# Fitting a nanobody to the phosphocarrier protein HPr

The surface this nanobody covers is a patch where a short helix lies beside the strands of a β-sheet, mixing hydrophobic side chains with polar and charged ones. It belongs to the target, the phosphocarrier protein HPr from Bacillota.

Target sequence: MKSKIVEVKNATGLHARPASGFAKLATAQKCEVFLEKDGNKINAKSILGILTLAIGQGSKVTIITDGVNEEASLKELVDFVGQLED

Starting nanobody: EVQLVESGGGLVKPGGSLRLSCAASGFTISDYAMAWFRQAPGKEREFVSAIFTGGSTNYADSVKGRFTISRDNAKNSLYLQMNSLRAEDTAVYYCAALLMRRDPSGRSVEDIYWGQGTLVTVSS

Co-folded model of the target and the binder:
Amino acid sequence: MKSKIVEVKNATGLHARPASGFAKLATAQKCEVFLEKDGNKINAKSILGILTLAIGQGSKVTIITDGVNEEASLKELVDFVGQLED
Amino acid sequence: EVQLVESGGGLVKPGGSLRLSCAASGFTISDYAMAWFRQAPGKEREFVSAIFTGGSTNYADSVKGRFTISRDNAKNSLYLQMNSLRAEDTAVYYCAALLMRRDPSGRSVEDIYWGQGTLVTVSS
Repeated sequence: MKSKIVEVKNATGLHARPASGFAKLATAQKCEVFLEKDGNKINAKSILGILTLAIGQGSKVTIITDGVNEEASLKELVDFVGQLED
Repeated sequence: EVQLVESGGGLVKPGGSLRLSCAASGFTISDYAMAWFRQAPGKEREFVSAIFTGGSTNYADSVKGRFTISRDNAKNSLYLQMNSLRAEDTAVYYCAALLMRRDPSGRSVEDIYWGQGTLVTVSS
């Protein structure tokens, strides 16, 4: 299991199109992928699950990977959030 | 069998209130995250509110301060109190349960179960 806290800096956060993109990337990973905000943890391969966290601009969220290739997967997911521009 | 049945929708004037109910069967609602979503004509289904197993809640910015999610574990029911309703709140409202299960390969997956929806119309 690996995890990293990231700050979501794009204007829309992880809503709508960014949430769909994150879920698609998470689904491509061989490991399990979770998001956690304010003590609430959800399966990040579910776009509807991501939306329940209401992640907006300035939010700090924990990305969690657990399983096969968890370190590489974590880096890829962290980079995705860091590259959001909207 | 998991079932979610929404009720309480209707026609209401702007500024009015409605209370939506969701009766759950086939599982214990306090063991899982529960949520309300809504879908207006011609738009994508959007998040409204969630209540997590520990009792913490989240709200979409557009409803924060006006809507309150709650549950009654004795009745196995989820509620949404909607106050200060606006025309833009017009939508079909869906109750959702976010259940974790394991697939045949042993991976954790989150299944989302939906009710049939209940229509809320906010109009003069």

Every structure and binding outcome here comes from computation rather than measurement. Residues are numbered sequentially along each chain, not by an antibody scheme. Each trial mutates the parent sequence, meaning the best design so far, and is judged against it.

## N58V+Y59F

The binder's Asn58 and Tyr59 lie in CDR2. The starting design cannot be placed reliably on HPr, so their contacts are unknown. Is predicted binding impaired by N58V+Y59F?

Yes, it is impaired, and the parent sequence stays. The variant has no dependable pose either, so contacts cannot explain the result.

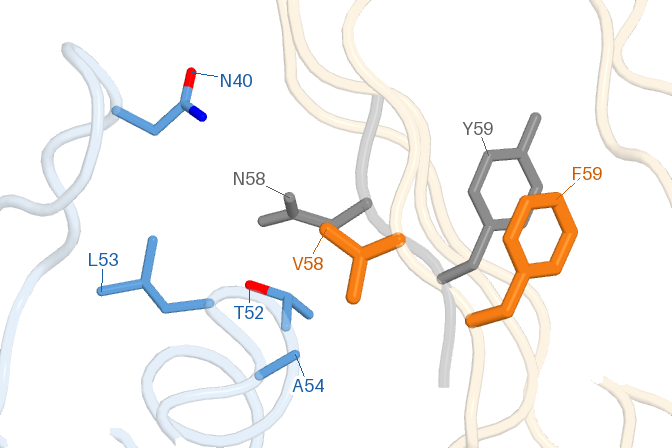
N58V+Y59F is shown with old side chains in gray, new ones in orange, and target Asn40, Thr52, Leu53 and Ala54 in blue. The close-ups each come from a single predicted structure, whose polar contacts are dashed; the discussion ignores those that don't recur across predictions.

## G54N+E110D

The binder's Gly54 in CDR2 gains an amide side chain, and Glu110 in CDR3 shortens by one carbon. Neither has known contacts. Does G54N+E110D leave predicted binding increased, decreased or unchanged?

Increased, and both mutations enter the parent sequence. A well-defined complex appears, with Asn54 hydrogen-bonding to target Asn40 and Asp110 resting against and hydrogen-bonding to target Ser46. These bonds plausibly anchor both loops, though the credit cannot be divided.

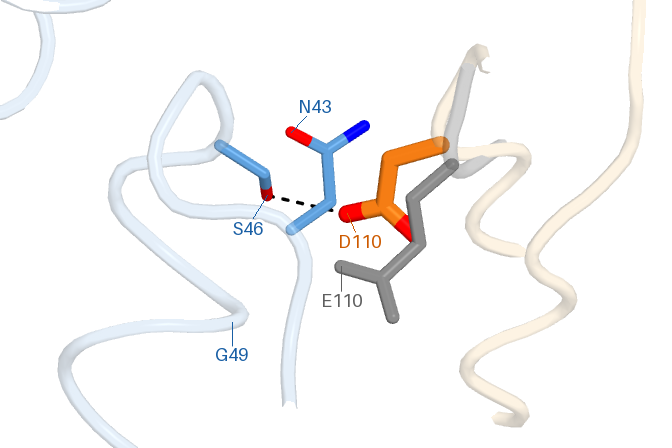
E110D is shown with target Asn43, Ser46 and Gly49.

## F52N+L98I

The binder's Phe52 in CDR2 lies against target Asn40, Thr52 and Leu53, while its Leu98 in CDR3 also touches Thr52. What's the predicted effect of F52N+L98I on binding?

Negative, and strongly so. The nanobody loses its defined position. A small amide probably cannot cover the surface that the ring does, although isoleucine's different branching may also matter.

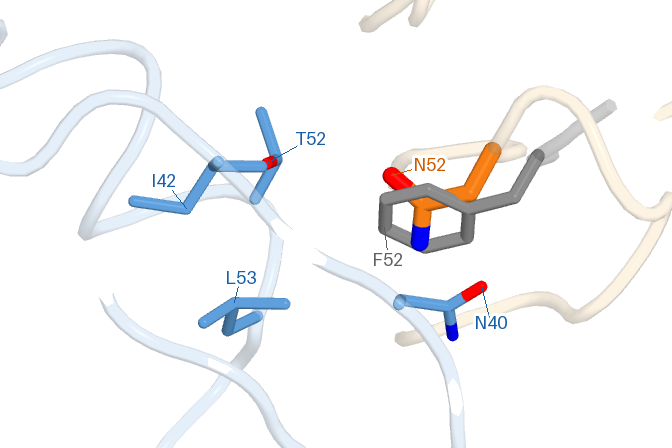
F52N is shown with target Asn40, Ile42, Thr52 and Leu53.

## S56K+D110K

The binder's Ser56 in CDR2 hydrogen-bonds to target Asn40, as its Asp110 does to target Ser46. Is modelled binding impaired when both become lysine?

Yes, severely, and no reliable pose remains. Long, positively charged side chains seem poorly suited to these close polar contacts.

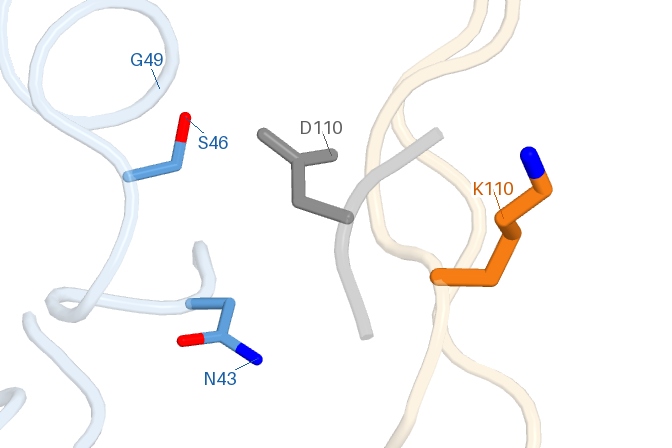
D110K appears beside target Asn43, Ser46 and Gly49.

## L98T+S108N

In the binder's CDR3, Leu98 touches target Thr52 and Ser108 hydrogen-bonds to target Glu32. Would you classify predicted binding after L98T+S108N as increased, decreased or unchanged?

Decreased. The placement becomes uncertain. Threonine offers less hydrophobic surface and asparagine changes the hydrogen-bond geometry, so either could be responsible.

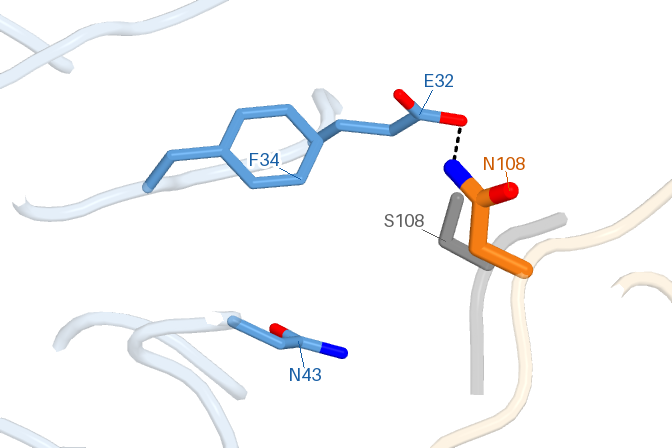
S108N appears beside target Glu32, Phe34 and Asn43.

## F52A+I112E

The binder's Phe52 spans target Asn40, Thr52 and Leu53, and its Ile112 in CDR3 leans on Leu48 of the target helix. What effect is F52A+I112E expected to have on binding?

Negative. Ala52 only grazes Asn40, while Glu112 still meets Leu48. The binder's Phe37 and Leu98 leave target Thr52, and its Phe47, Asn58 and Leu98 gain packing against target Ala54, Leu53 and Leu48, respectively. This rearrangement apparently cannot make up for a missing ring and a charge beside a hydrophobic residue.

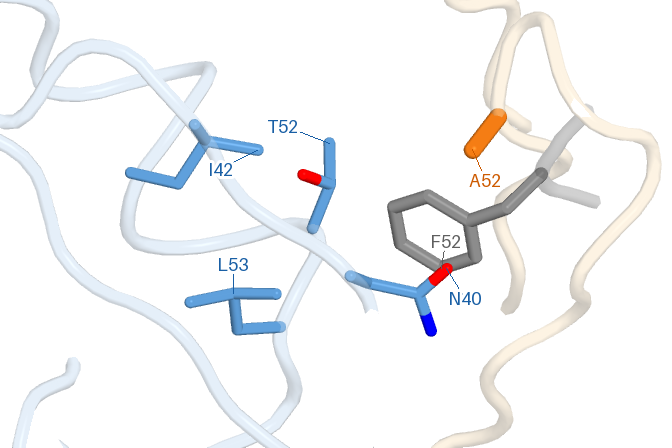
F52A is drawn with target Asn40, Ile42, Thr52 and Leu53.

## F52L+S108L

Leucine replaces both the binder's Phe52, which covers target Asn40, Thr52 and Leu53, and its Ser108, which bonds to target Glu32. Is predicted binding impaired?

Yes, it is, and the complex is no longer well defined. Hydrophobicity alone may not substitute for a flat ring at 52, or leucine may fit poorly at 108.

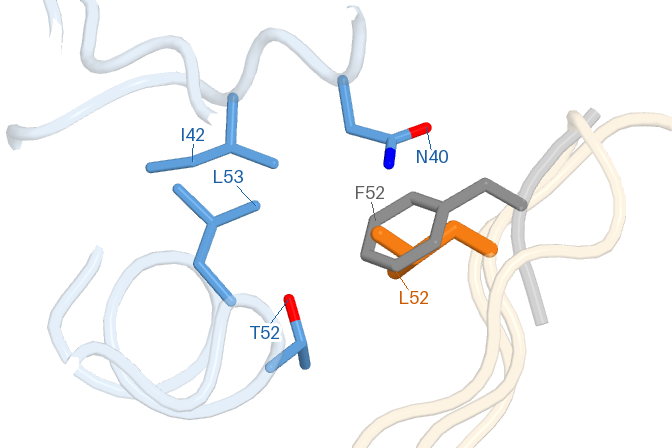
F52L is drawn with target Asn40, Ile42, Thr52 and Leu53.

## F52Y

This mutation adds just a hydroxyl to the binder's ring that sits against target Asn40, Thr52 and Leu53. Is computed binding increased, decreased or unchanged?

Greatly decreased, with no trustworthy pose. Here the loss belongs to position 52 alone. The ring probably occupies a snug site with no room or hydrogen-bond partner for the hydroxyl.

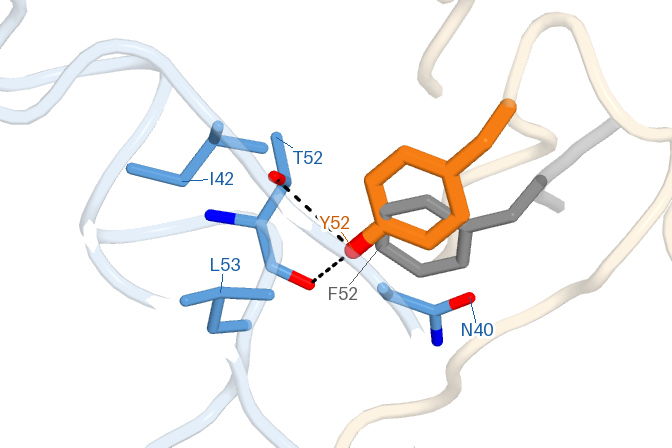
F52Y is shown among target Asn40, Ile42, Thr52 and Leu53.

## L98H+G106H

In the binder's CDR3, Leu98 contacts target Thr52, and Gly106 just brushes target Glu32. What's the predicted effect of two histidines on binding?

Negative. The variant cannot be positioned with confidence. A polar ring may suit position 98 less well than leucine, and losing glycine may restrict the loop.

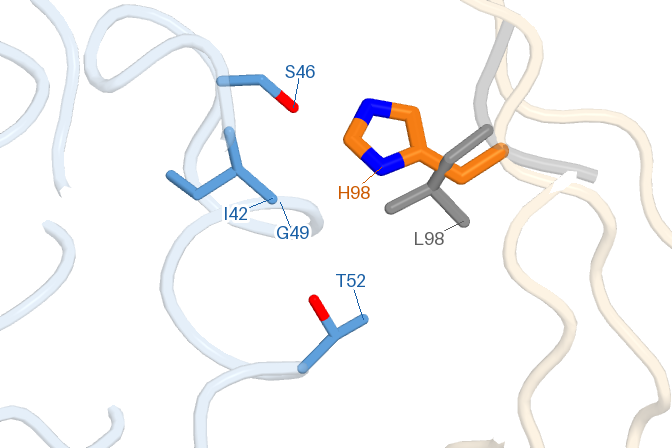
L98H is shown with target Ile42, Ser46, Gly49 and Thr52.

## F52T+D110H

The binder's Phe52 rests on target Asn40, Thr52 and Leu53, and its Asp110 bonds to target Ser46. Is binding expected to be impaired by F52T+D110H?

Yes, heavily, and again no clear pose emerges. Removing both the phenyl ring and the carboxylate likely loosens CDR2 and CDR3 together.

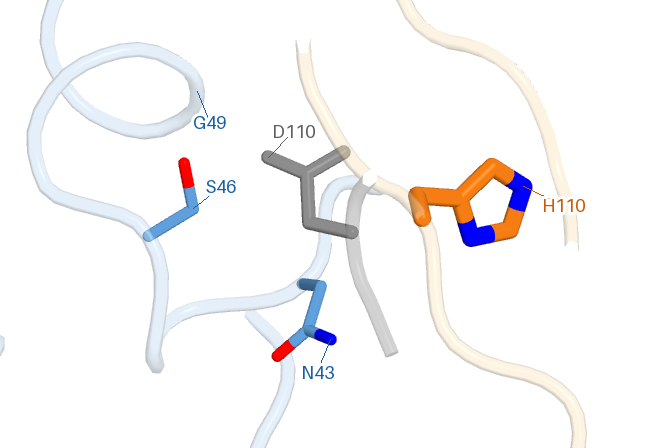
D110H is shown near target Asn43, Ser46 and Gly49, with the variant laid onto the parent sequence's pose.

## N54E+N58T

The binder's Asn54 hydrogen-bonds to target Asn40. Its Asn58 bonds to the backbone of target Thr52 and Leu53 and touches Ala54. How would you classify predicted binding after N54E+N58T: increased, decreased or unchanged?

Decreased. Glu54 only skims target Gly39 and Asn40, and Thr58 keeps just the bond to Thr52. Farther off, the binder's Met100 loses target Phe34 and Asn43, and its Asp110 loses the bond to Ser46. Threonine is probably too short to serve both backbone groups, while glutamate lacks the amide's hydrogen-bond donor.

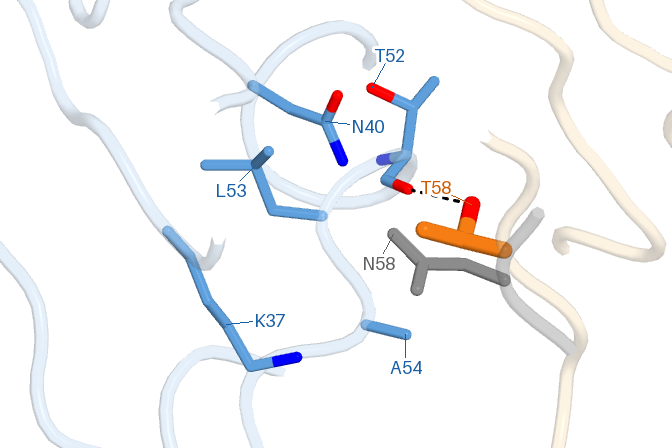
N58T appears with target Lys37, Asn40, Thr52, Leu53 and Ala54.

## N58Q+L98S

The binder's Asn58, bonded to the backbone of target Thr52 and Leu53, grows by one carbon. Its Leu98, which touches Thr52, becomes small and polar. What's the modelled effect on binding?

Negative, by a wide margin, and the pose becomes unreliable. The backbone bonds may require asparagine's exact reach, but the lost leucine could matter as much.

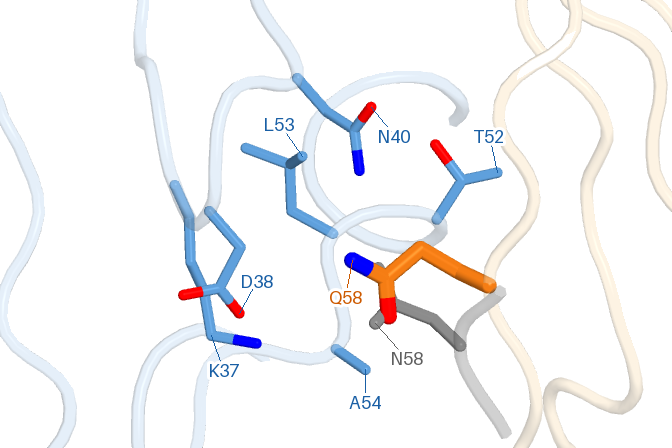
N58Q appears with target Lys37, Asp38, Asn40, Thr52, Leu53 and Ala54.

## S108V

The binder's Ser108 hydrogen-bonds to Glu32 on a target strand, and valine has no hydroxyl to offer. Is predicted binding impaired by S108V?

Not at all; it's greatly enhanced, and S108V joins the parent sequence. Val108 nestles against target Glu32, Phe34 and Asn43. The binder's Asp110 gains a bond to Asn43, its Leu98 shifts from target Thr52 to Leu48, and its Phe37 leaves Thr52. Its Arg107 also no longer sits near the like charge of target Lys45.

Covering the sheet around Phe34 with a compact hydrophobic group appears to be worth more than serine's hydrogen bond, perhaps helped by these other adjustments.

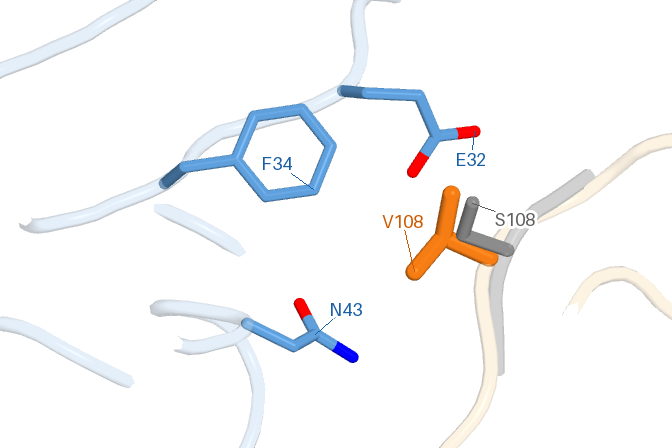
S108V is drawn with target Glu32, Phe34 and Asn43.

## V108P+D110E

The binder's Val108 covers target Glu32, Phe34 and Asn43, and its Asp110 bonds to Asn43 and Ser46. Does V108P+D110E leave computed binding increased, decreased or unchanged?

Sharply decreased. Pro108 retains only Glu32. Glu110 touches Asn43 and bonds to its backbone but gives up Ser46. The binder's Leu98 and Met100 also lose target Leu48 and Ile42, respectively. A rigid proline and a longer acid probably shift CDR3 out of its close fit.

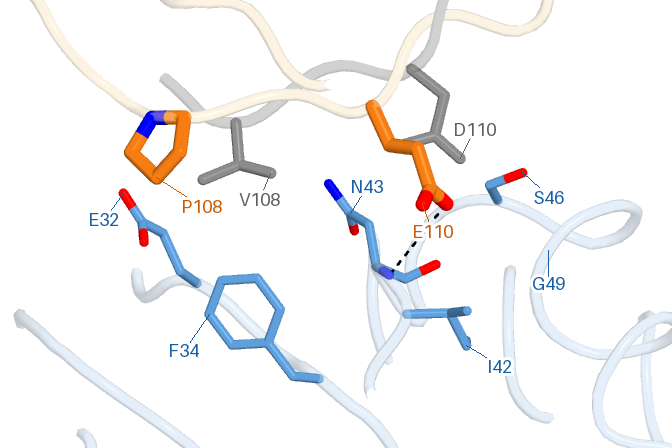
V108P+D110E is drawn with target Glu32, Phe34, Ile42, Asn43, Ser46 and Gly49.

## A33I+I112V

The binder's Ala33 in CDR1 has no consistent contact with HPr, while its Ile112 leans on target Leu48. What's the predicted effect of A33I+I112V on binding?

Positive, and both mutations pass into the parent sequence. Ile33 reaches target Thr52, and the smaller Val112 still meets Leu48. The added contact with the helix is a likely reason, though neither mutation is tested alone.

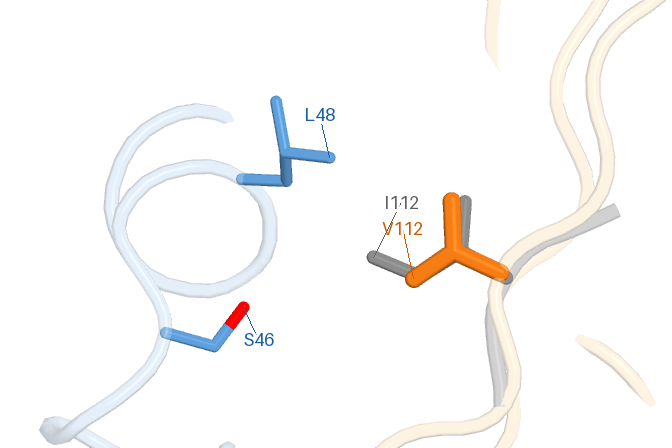
I112V is shown beside target Ser46 and Leu48.

## M100S+D110N

The binder's Met100 in CDR3 lies across target Phe34, Ile42 and Asn43, and its Asp110 bonds to Asn43 and Ser46. Is modelled binding impaired by M100S+D110N?

Yes, impaired. Ser100 hardly reaches Asn43, and Asn110 holds Asn43 but not Ser46. The cost probably reflects lost hydrophobic cover on the sheet, the missing hydrogen bond, or both.

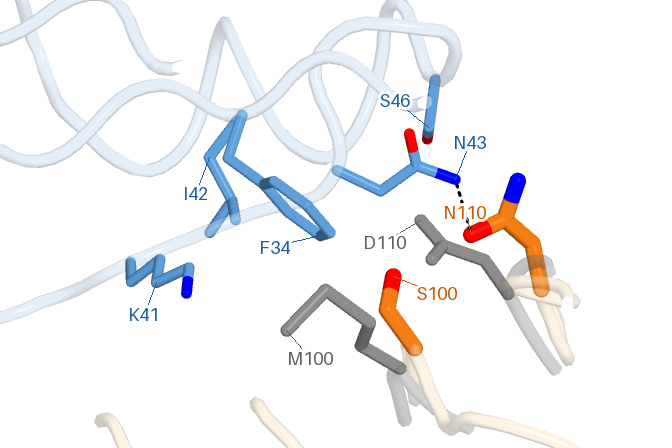
M100S+D110N is shown with target Phe34, Lys41, Ile42, Asn43 and Ser46.

## V108P+V109E

The binder's Val108 sits against target Glu32, Phe34 and Asn43 and now also bonds to Glu32 through its backbone. Neighbouring Val109 makes only glancing contact with Asn43. Is predicted binding increased, decreased or unchanged by V108P+V109E?

Greatly decreased. Pro108 merely brushes target Lys45, and Glu109 finds no lasting partner. The binder's Ile33 leaves target Thr52, while target Asn43 loses its packing with Met100 and its bond to Asp110. Proline lacks a backbone NH and constrains the loop, which could explain why both variants carrying it fare poorly, though each has a second mutation.

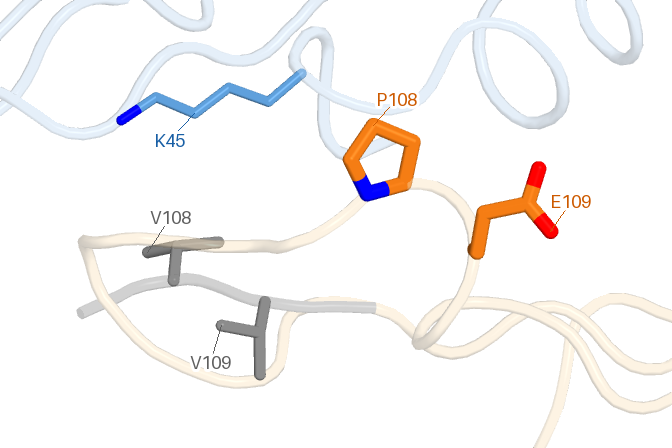
V108P+V109E is shown with target Lys45, with the old binder laid onto the new pose.

## What HPr wants from a binder

The best design in this ranked series carries A33I+G54N+S108V+E110D+I112V. It is predicted to bind far better than the start, with a confidently modelled interface.

Final nanobody: EVQLVESGGGLVKPGGSLRLSCAASGFTISDYIMAWFRQAPGKEREFVSAIFTNGSTNYADSVKGRFTISRDNAKNSLYLQMNSLRAEDTAVYYCAALLMRRDPSGRVVDDVYWGQGTLVTVSS

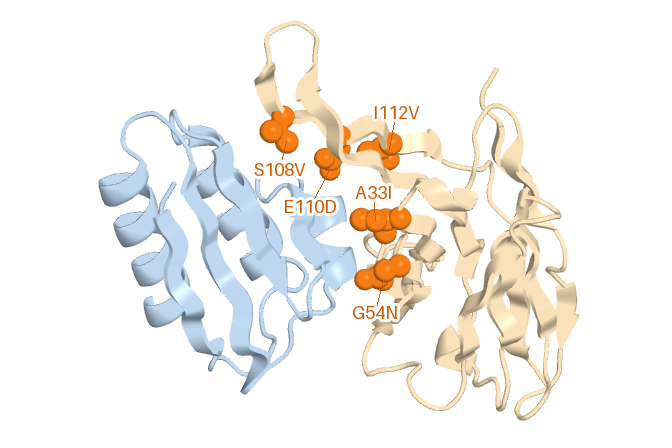
The whole final complex shows the target in pale blue and the binder in pale orange, with side chains that differ from the start as orange spheres.

The predictions favor hydrophobic cover over the target helix. The binder's Leu98 and Val112, with framework residues Phe37 and Trp114, surround target Leu48. Its Phe37 and Phe47 meet target Leu51, and its Ile33, Phe47, Ala50 and Phe52 gather around target Thr52. Phenylalanine is preferred at binder position 52, where every variant with a replacement ranks lower and tyrosine alone causes a large predicted loss.

On the sheet around target Phe34 and Asn43, the predictions favor a compact valine at binder position 108, the one gain traced to a single mutation, alongside the long, nonpolar Met100. They also favor short polar side chains for hydrogen bonding: the binder's Asn54 and Ser56 for target Asn40, Asn58 for the backbone at the end of the helix, and Asp110 for target Asn43 and Ser46.

The patterns to avoid, inferred from paired mutations, are proline at binder position 108, polar residues at 98 or 100, long charged side chains at 54 or 56, a different reach at 58, and a longer, neutral or positive side chain at 110.